Q: The target is the transcription factor Pcc1: MKLSLDIPVAEIRNLNQIIDLEMKDVVGRSRMDISNDEENYHINIESPDMASFKAAVSSITRWLIIIKRIEEVN

The starting binder is a nanobody, numbered sequentially along its chain: QVQLVESGGGLVQAGGSLRLSCAASGFTISDYSSAWYRQAPGKEREWVAAIDLASGSIRYADSVKGRFTISRDNAKNTVYLQMNSLKPEDTAVYYCNVILEFPTGFEIRYWGQGTQVTVSA

This is the structural model for those sequences.
Amino acid sequence: MKLSLDIPVAEIRNLNQIIDLEMKDVVGRSRMDISNDEENYHINIESPDMASFKAAVSSITRWLIIIKRIEEVN
Amino acid sequence: QVQLVESGGGLVQAGGSLRLSCAASGFTISDYSSAWYRQAPGKEREWVAAIDLASGSIRYADSVKGRFTISRDNAKNTVYLQMNSLKPEDTAVYYCNVILEFPTGFEIRYWGQGTQVTVSA
Repeated sequence: MKLSLDIPVAEIRNLNQIIDLEMKDVVGRSRMDISNDEENYHINIESPDMASFKAAVSSITRWLIIIKRIEEVN
Repeated sequence: QVQLVESGGGLVQAGGSLRLSCAASGFTISDYSSAWYRQAPGKEREWVAAIDLASGSIRYADSVKGRFTISRDNAKNTVYLQMNSLKPEDTAVYYCNVILEFPTGFEIRYWGQGTQVTVSA
């Protein structure tokens, strides 16, 4: 199972710190692949089963809410 | 901003050598396992070499063993791939990555944009 998303680099200052903290407790053997160009971070998640997929997607959804709230403060 | 930048690619004749560099910014490379991958046109990305953080061991794909050497310079925050005795079949875009493995089995990989290596007959 796969999830792909692009997030503008201008919206995130400390991507690895946020991702490393938010994903450290995700249950399951999912893999997250992160790259970037000058405009966007490219994030891809591959999961071996539905349970691992649900855990990873739930965590990234919470992370996206945090990003949105930071944007609104500015 | 987290970034990995590969460099050192180019055109070289068969039998030649190149040294690839993978410079990290925005994080400390010694906190992660490091690896090199390559992708030839029309083929899947394949693993080449790795430095495992936990065990400290260095491993190579059979196709490059004895010809390629992976190393890391923590003071320069850079991973290297020394490529000797190059063959036309080594032609590919070379990518570096760093890997963070959690006790839960979850894995995060950060990738560079790649550097082209072309080996002419």

A: Structures and changes in binding alike are computed here, not measured.

Q: In the binder's CDR3, F102 packs against the target's D20, M23 and K24. Is predicted binding weaker or stronger with F102I?

A: Weaker, so the starting design remains the parent. Isoleucine keeps only M23. Although contacts appear elsewhere, the shorter side chain probably cannot cover the surface that the ring spans.

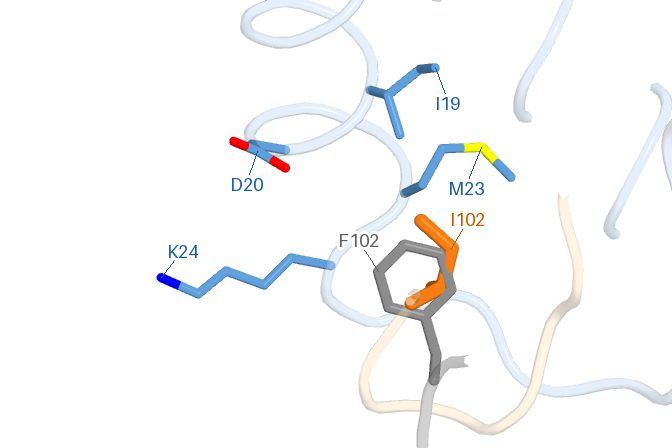
F102I near the target's I19, D20, M23 and K24, with the old side chain gray, the new one orange and target residues blue. Each close-up shows one of several predicted models, with close polar atoms joined by dashes; the discussion ignores those that don't recur across predictions.

Q: CDR3's F106 rests on the target's M23, V26, S30 and M32, with a backbone hydrogen bond to G28. Would swapping the parent for F106Y improve predicted binding?

A: No, it is a large setback, with no reliable pose. The added hydroxyl may be hard to accommodate against this largely nonpolar patch.

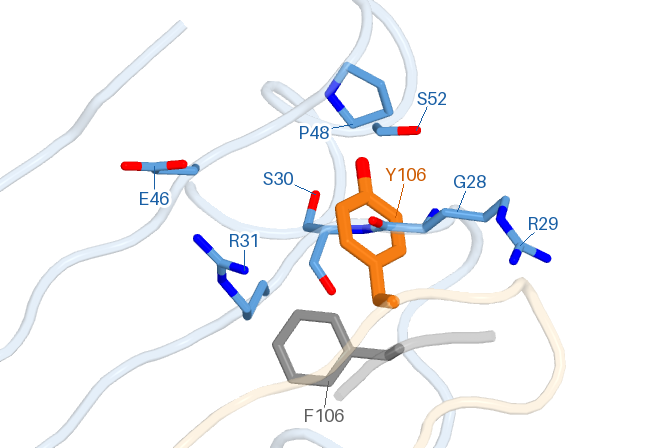
F106Y laid onto the parent's pose, near the target's G28, R29, S30 and R31.

Q: The binder's T104 touches the target's D25 and V26 and hydrogen-bonds to the V26 backbone. Does T104M give the target a stronger predicted partner?

A: No, a far weaker one, whose placement is uncertain. Methionine is longer and has no hydroxyl, so it probably forfeits the bond to that target loop.

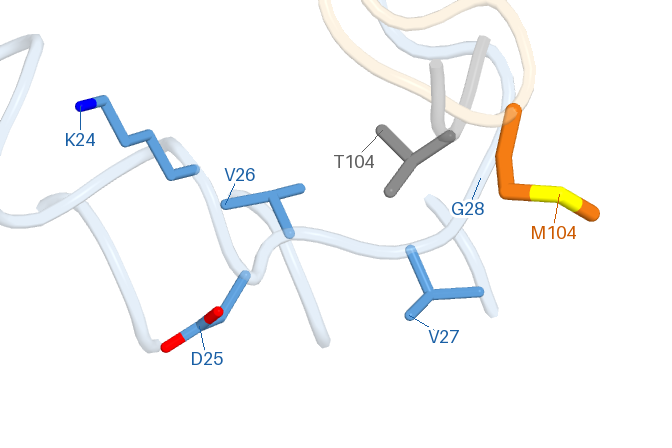
T104M beside the target's loop from K24 to G28.

Q: The binder's R109 lies on the target's R31 and D33, pairing its backbone with M32 and I34. Its neighbor Y110 hydrogen-bonds to the target's D20 and packs on I34. What would you expect R109H with Y110N to do to binding?

A: Probably weaken it. H109 keeps the packing and backbone bonds, while N110 bonds to the target's N16 and gives up D20 and I34. That suggests the missing ring matters, but the substitutions cannot be separated here.

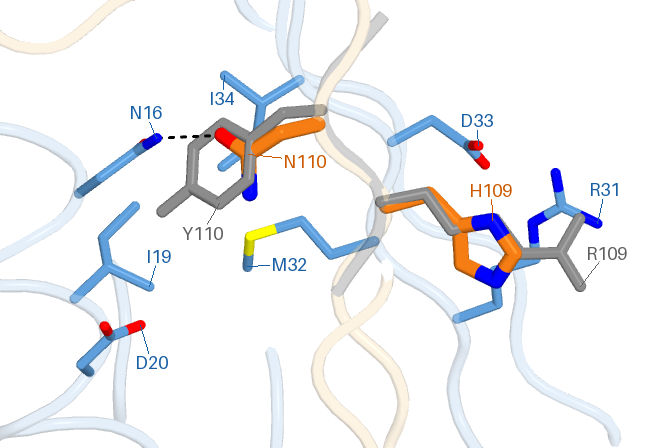
R109H and Y110N with the target's N16, D20 and R31 to I34.

Q: The binder's T104 holds the target's D25 and V26, and F106 covers the patch around M23 and M32. Is predicted binding weaker or stronger with T104V and F106H together?

A: Far weaker, and no dependable pose emerges. Valine removes a hydroxyl, and histidine brings polarity to a greasy surface. Either or both could be responsible.

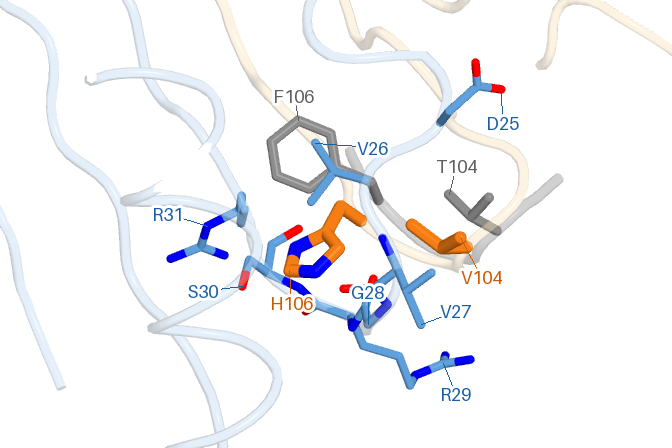
T104V and F106H laid onto the parent's pose, beside the target's D25 to R31.

Q: Would Y110E alone, replacing the binder tyrosine that meets the target's D20 and I34, improve predicted binding?

A: No, it is a major setback, and the complex cannot be modelled with confidence. Glutamate likely puts negative charge near the target's acidic D20 while removing the ring from I34.

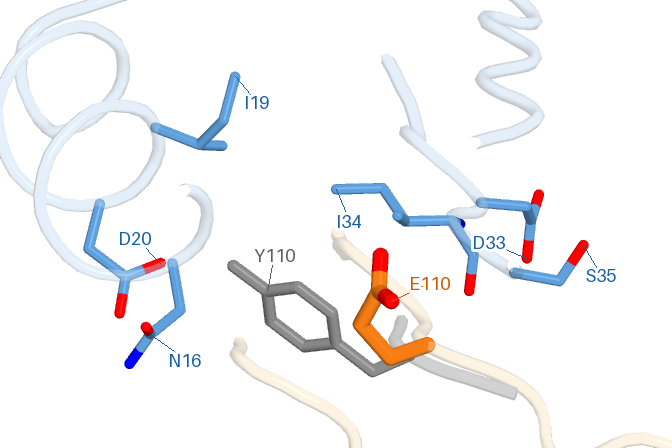
Y110E laid onto the parent's pose, near the target's N16, D20, D33 and I34.

Q: CDR3's G105 only grazes the target's G28, R29 and S30. Does G105Y make a stronger predicted partner?

A: No, a much weaker one, with no trustworthy pose. Glycine allows backbone angles that other residues resist, so the loop may need it to turn, or may simply lack room for a ring.

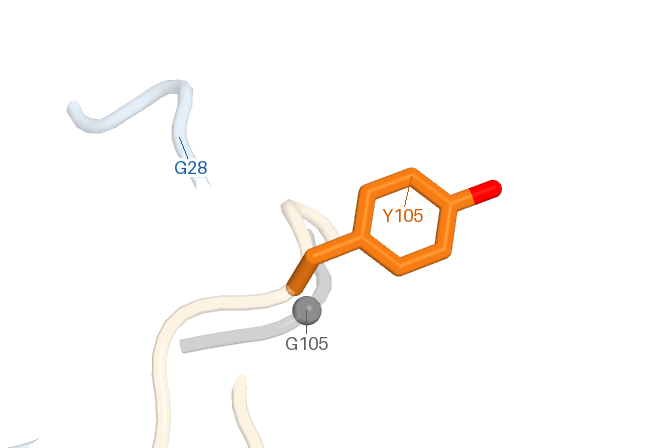
G105Y near the target's G28.

Q: The binder's R109 touches the target's D33 but also sits beside the like-charged R31. What would you expect from R109L?

A: Probably weaker binding. Leucine keeps the backbone bonds and the packing on R31 but loses D33. Removing the repulsion apparently does not make up for a nonpolar side chain in these charged surroundings.

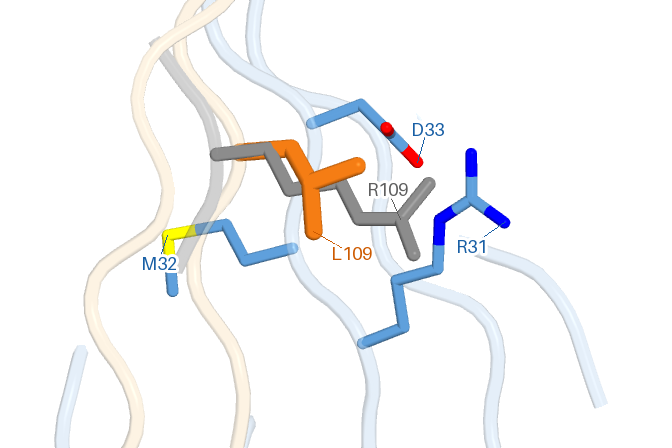
R109L with the target's R31, M32 and D33.

Q: CDR3's L100 packs against the target's D20. Is predicted binding weaker or stronger with L100K?

A: Stronger, and this design becomes the parent. Lysine forms a salt bridge with D20, plausibly suiting an acid better than leucine does. The binder's Q1, V2 and F27 also gain packing on the target's V9, Y41 and N16, respectively, while its I108 leaves M23.

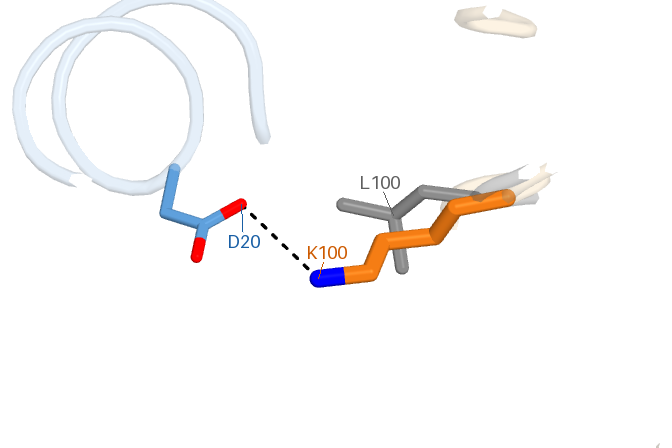
L100K with the target's D20.

Q: In this parent, the binder's R109 also forms a salt bridge with the target's D33, still next to R31. Would R109Q improve predicted binding?

A: No, it is a lateral change and is not carried forward. Glutamine keeps the backbone bonds and touches D33, though the salt bridge goes, as does the hydrogen bond from the binder's W111 to D33. Relief from repulsion may offset those losses, which suggests the charge is dispensable.

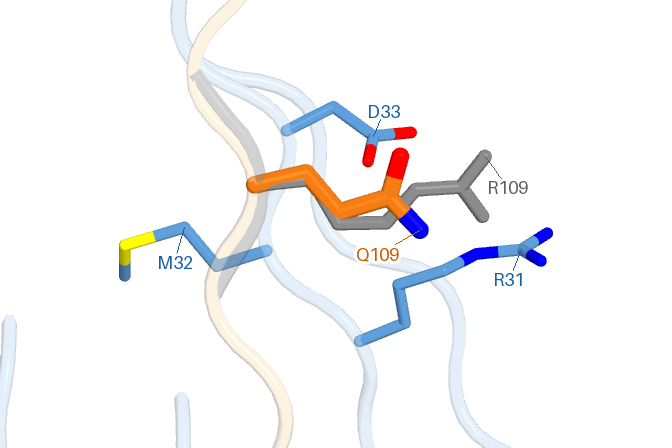
R109Q with the target's R31, M32 and D33.

Q: S55, in CDR2, has no consistent contact with the target. Does S55T give a stronger predicted partner?

A: Yes, and it joins L100K in the parent. Threonine makes no steady contact either. Elsewhere, the binder's Q1 gains a hydrogen bond to the target's N36, and its Q3 packs on N36 and bonds to E38. The contacts do not explain how this substitution brings that about.

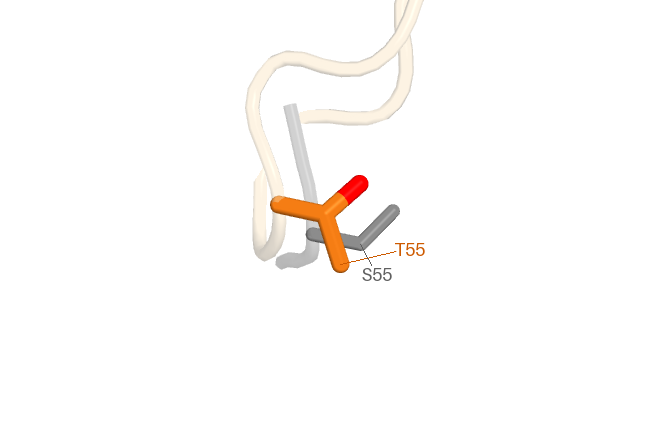
S55T, with no target residue close enough to be drawn.

Q: CDR3's I108 sits against the target's I19, M32 and I34. What would you expect I108F to do?

A: Probably weaken binding greatly. Phenylalanine touches the same residues, and the binder's F102 and Y110 gain contacts, but its Q1 and V2 lose their bonds to the target's N36, and V2 leaves N16. The extra bulk may shift the binder enough to loosen its N-terminus.

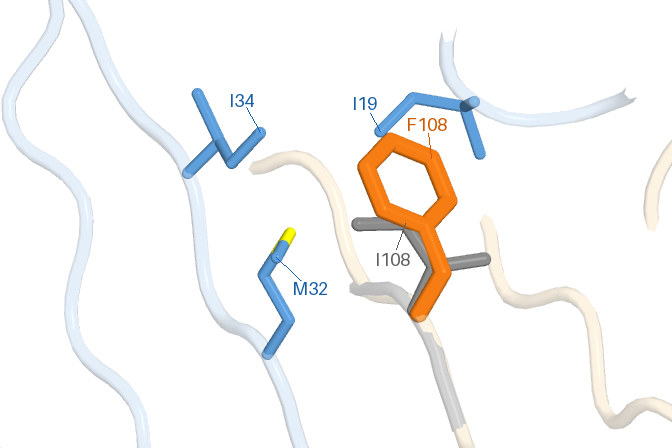
I108F with the target's I19, M32 and I34.

Q: Is predicted binding weaker or stronger with I108R, facing those same target residues, I19, M32 and I34?

A: Far weaker, with no convincing placement. Arginine is both long and charged, and burying it among hydrophobic side chains is probably costly.

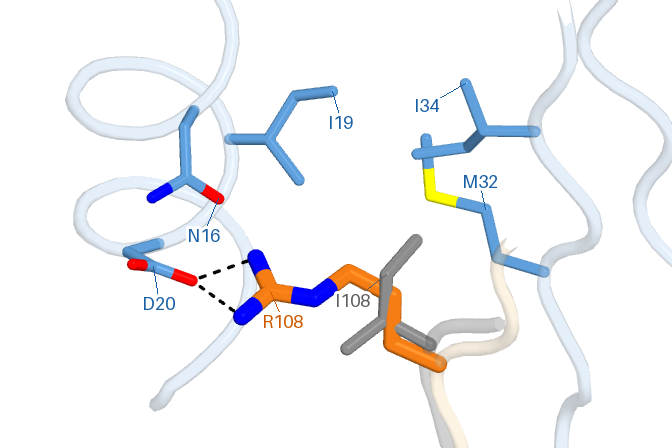
I108R near the target's N16, I19, D20, M32 and I34.

Q: The binder's F106 still covers the target's M23, V26, S30 and M32. Would swapping the parent for F106I improve predicted binding?

A: No, it is a setback. Isoleucine keeps the backbone bond to the target's G28 and most of the packing but misses M32, and the binder's I108 loses I34. It seems too short to fill the site.

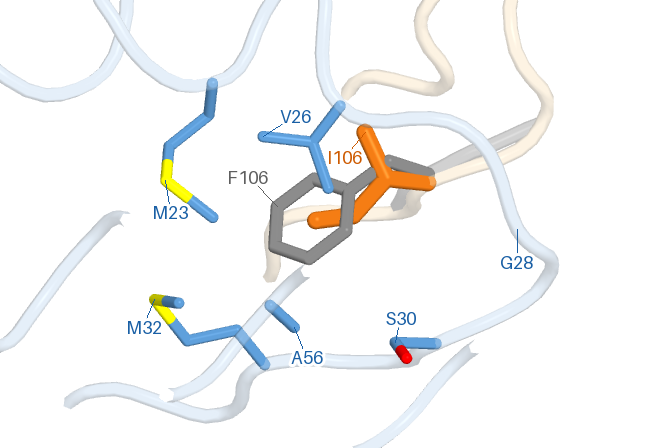
F106I with the target's M23, V26, G28, S30, M32 and A56.

Q: Does F106W, a larger ring on that patch around the target's M23 and M32, make a stronger predicted partner?

A: No, a far weaker one. Tryptophan keeps phenylalanine's contacts and adds packing on the target's G28 and A56, yet the binder's Q1 and Q3 lose their hold on N36 and E38. An oversized ring may gain local contact at the expense of the overall fit.

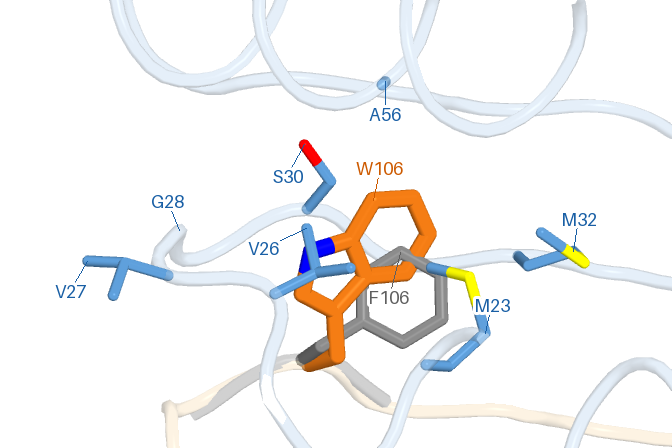
F106W with the target's M23, V26, V27, G28, S30, M32 and A56.

Q: The binder's Y110 now hydrogen-bonds to the target's N16 and packs on I34. What would you expect from Y110L?

A: Probably weaker binding. Leucine keeps I34 but cannot bond to N16, and nearby packing rearranges. Tyrosine's advantage may be that it offers both a nonpolar face and a polar tip.

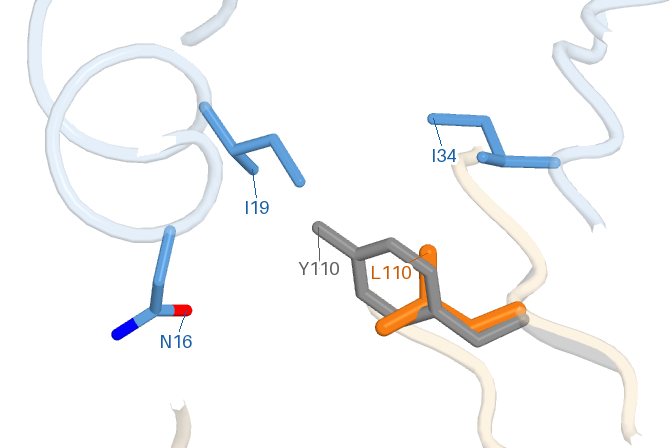
Y110L with the target's N16, I19 and I34.

Q: The binder's F106 meets the target's M23, V26, S30 and M32, and its I108 meets I19, M32 and I34. Is predicted binding weaker or stronger with F106L and I108Y together?

A: Far weaker. L106 loses V26 and M32. Y108 keeps its packing and bonds to the target's N16, but the binder's N-terminus loses the same contacts as with I108F. Crowding at 108 and underfilling at 106 are both plausible, and neither is isolated.

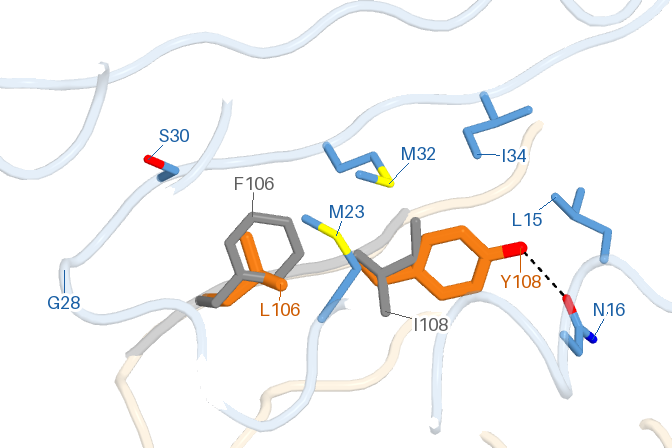
F106L and I108Y with the target's L15, N16, M23, G28, S30, M32 and I34.

Q: In CDR1, Y32 hydrogen-bonds to the target's N16 in this parent. Would Y32N improve predicted binding?

A: No, it is a setback. Asparagine makes no steady contact, probably because it is too short to reach. The binder's Q3 also loses the target's E38, and its F102 trades D20 for M23.

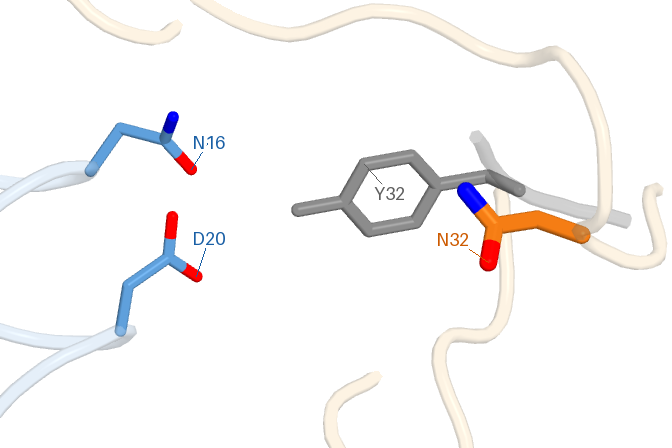
Y32N with the target's N16 and D20.

Q: CDR2's A54 has no consistent target contact, while CDR3's I108 packs on the target's I19, M32 and I34. Do A54K and I108V together give a stronger predicted partner?

A: Yes, and both are carried forward. K54 makes no steady contact, V108 keeps I19 and M32 but releases I34, and the binder's E107 stops packing on the target's R31. Valine may fit a tight site more comfortably, but the contacts offer no clear explanation, and neither substitution can be credited alone.

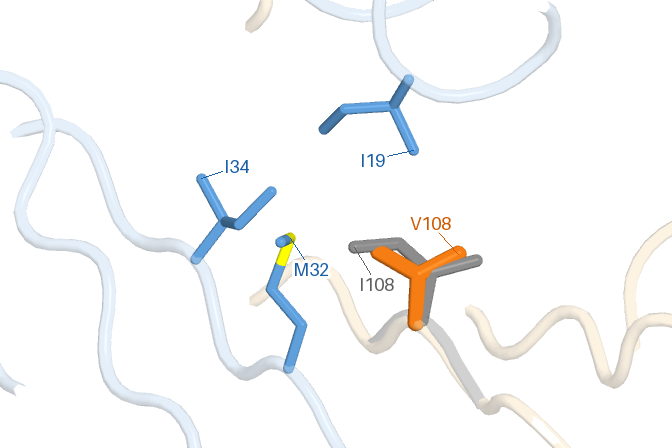
I108V with the target's I19, M32 and I34.

Q: Which design is best overall?

A: The one carrying A54K, S55T, L100K and I108V. It has a confidently modelled interface and is predicted to bind far better than the start: QVQLVESGGGLVQAGGSLRLSCAASGFTISDYSSAWYRQAPGKEREWVAAIDLKTGSIRYADSVKGRFTISRDNAKNTVYLQMNSLKPEDTAVYYCNVIKEFPTGFEVRYWGQGTQVTVSA

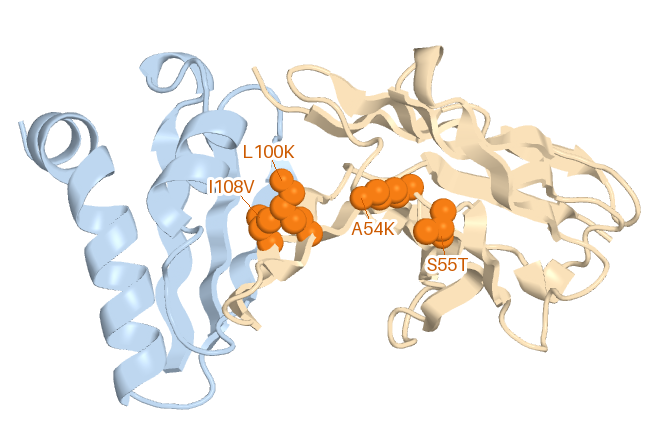
The whole final complex, with the target pale blue, the binder pale orange and side chains that differ from the start as orange spheres.

Q: What does this target want from a binder?

A: The predictions favor a CDR3 whose backbone, at binder positions 107 and 109 and continuing into framework W111, pairs with the target from S30 to I34. Beside that pairing, they favor closely sized hydrophobic side chains: phenylalanine at binder position 106 over the target's M23, V26 and M32, valine or isoleucine at 108 against I19 and M32, and phenylalanine at 102 by D20 and K24.

Among the binder's polar positions, they favor lysine at 100 opposite the target's D20, threonine at 104 for the V26 backbone, and tyrosines at 32 and 110 reaching N16. Binder position 109 accepts arginine or glutamine, and 105 is best left as glycine. The binder's N-terminal contacts with the target's N36 and E38 are worth preserving, while the role of the CDR2 substitutions remains unexplained.

The predictions argue against bulk at binder positions 104 and 105, anything larger, smaller or more polar than phenylalanine at 106, rings or charge at 108, leucine at 109, and an acid at 110 near the target's D20.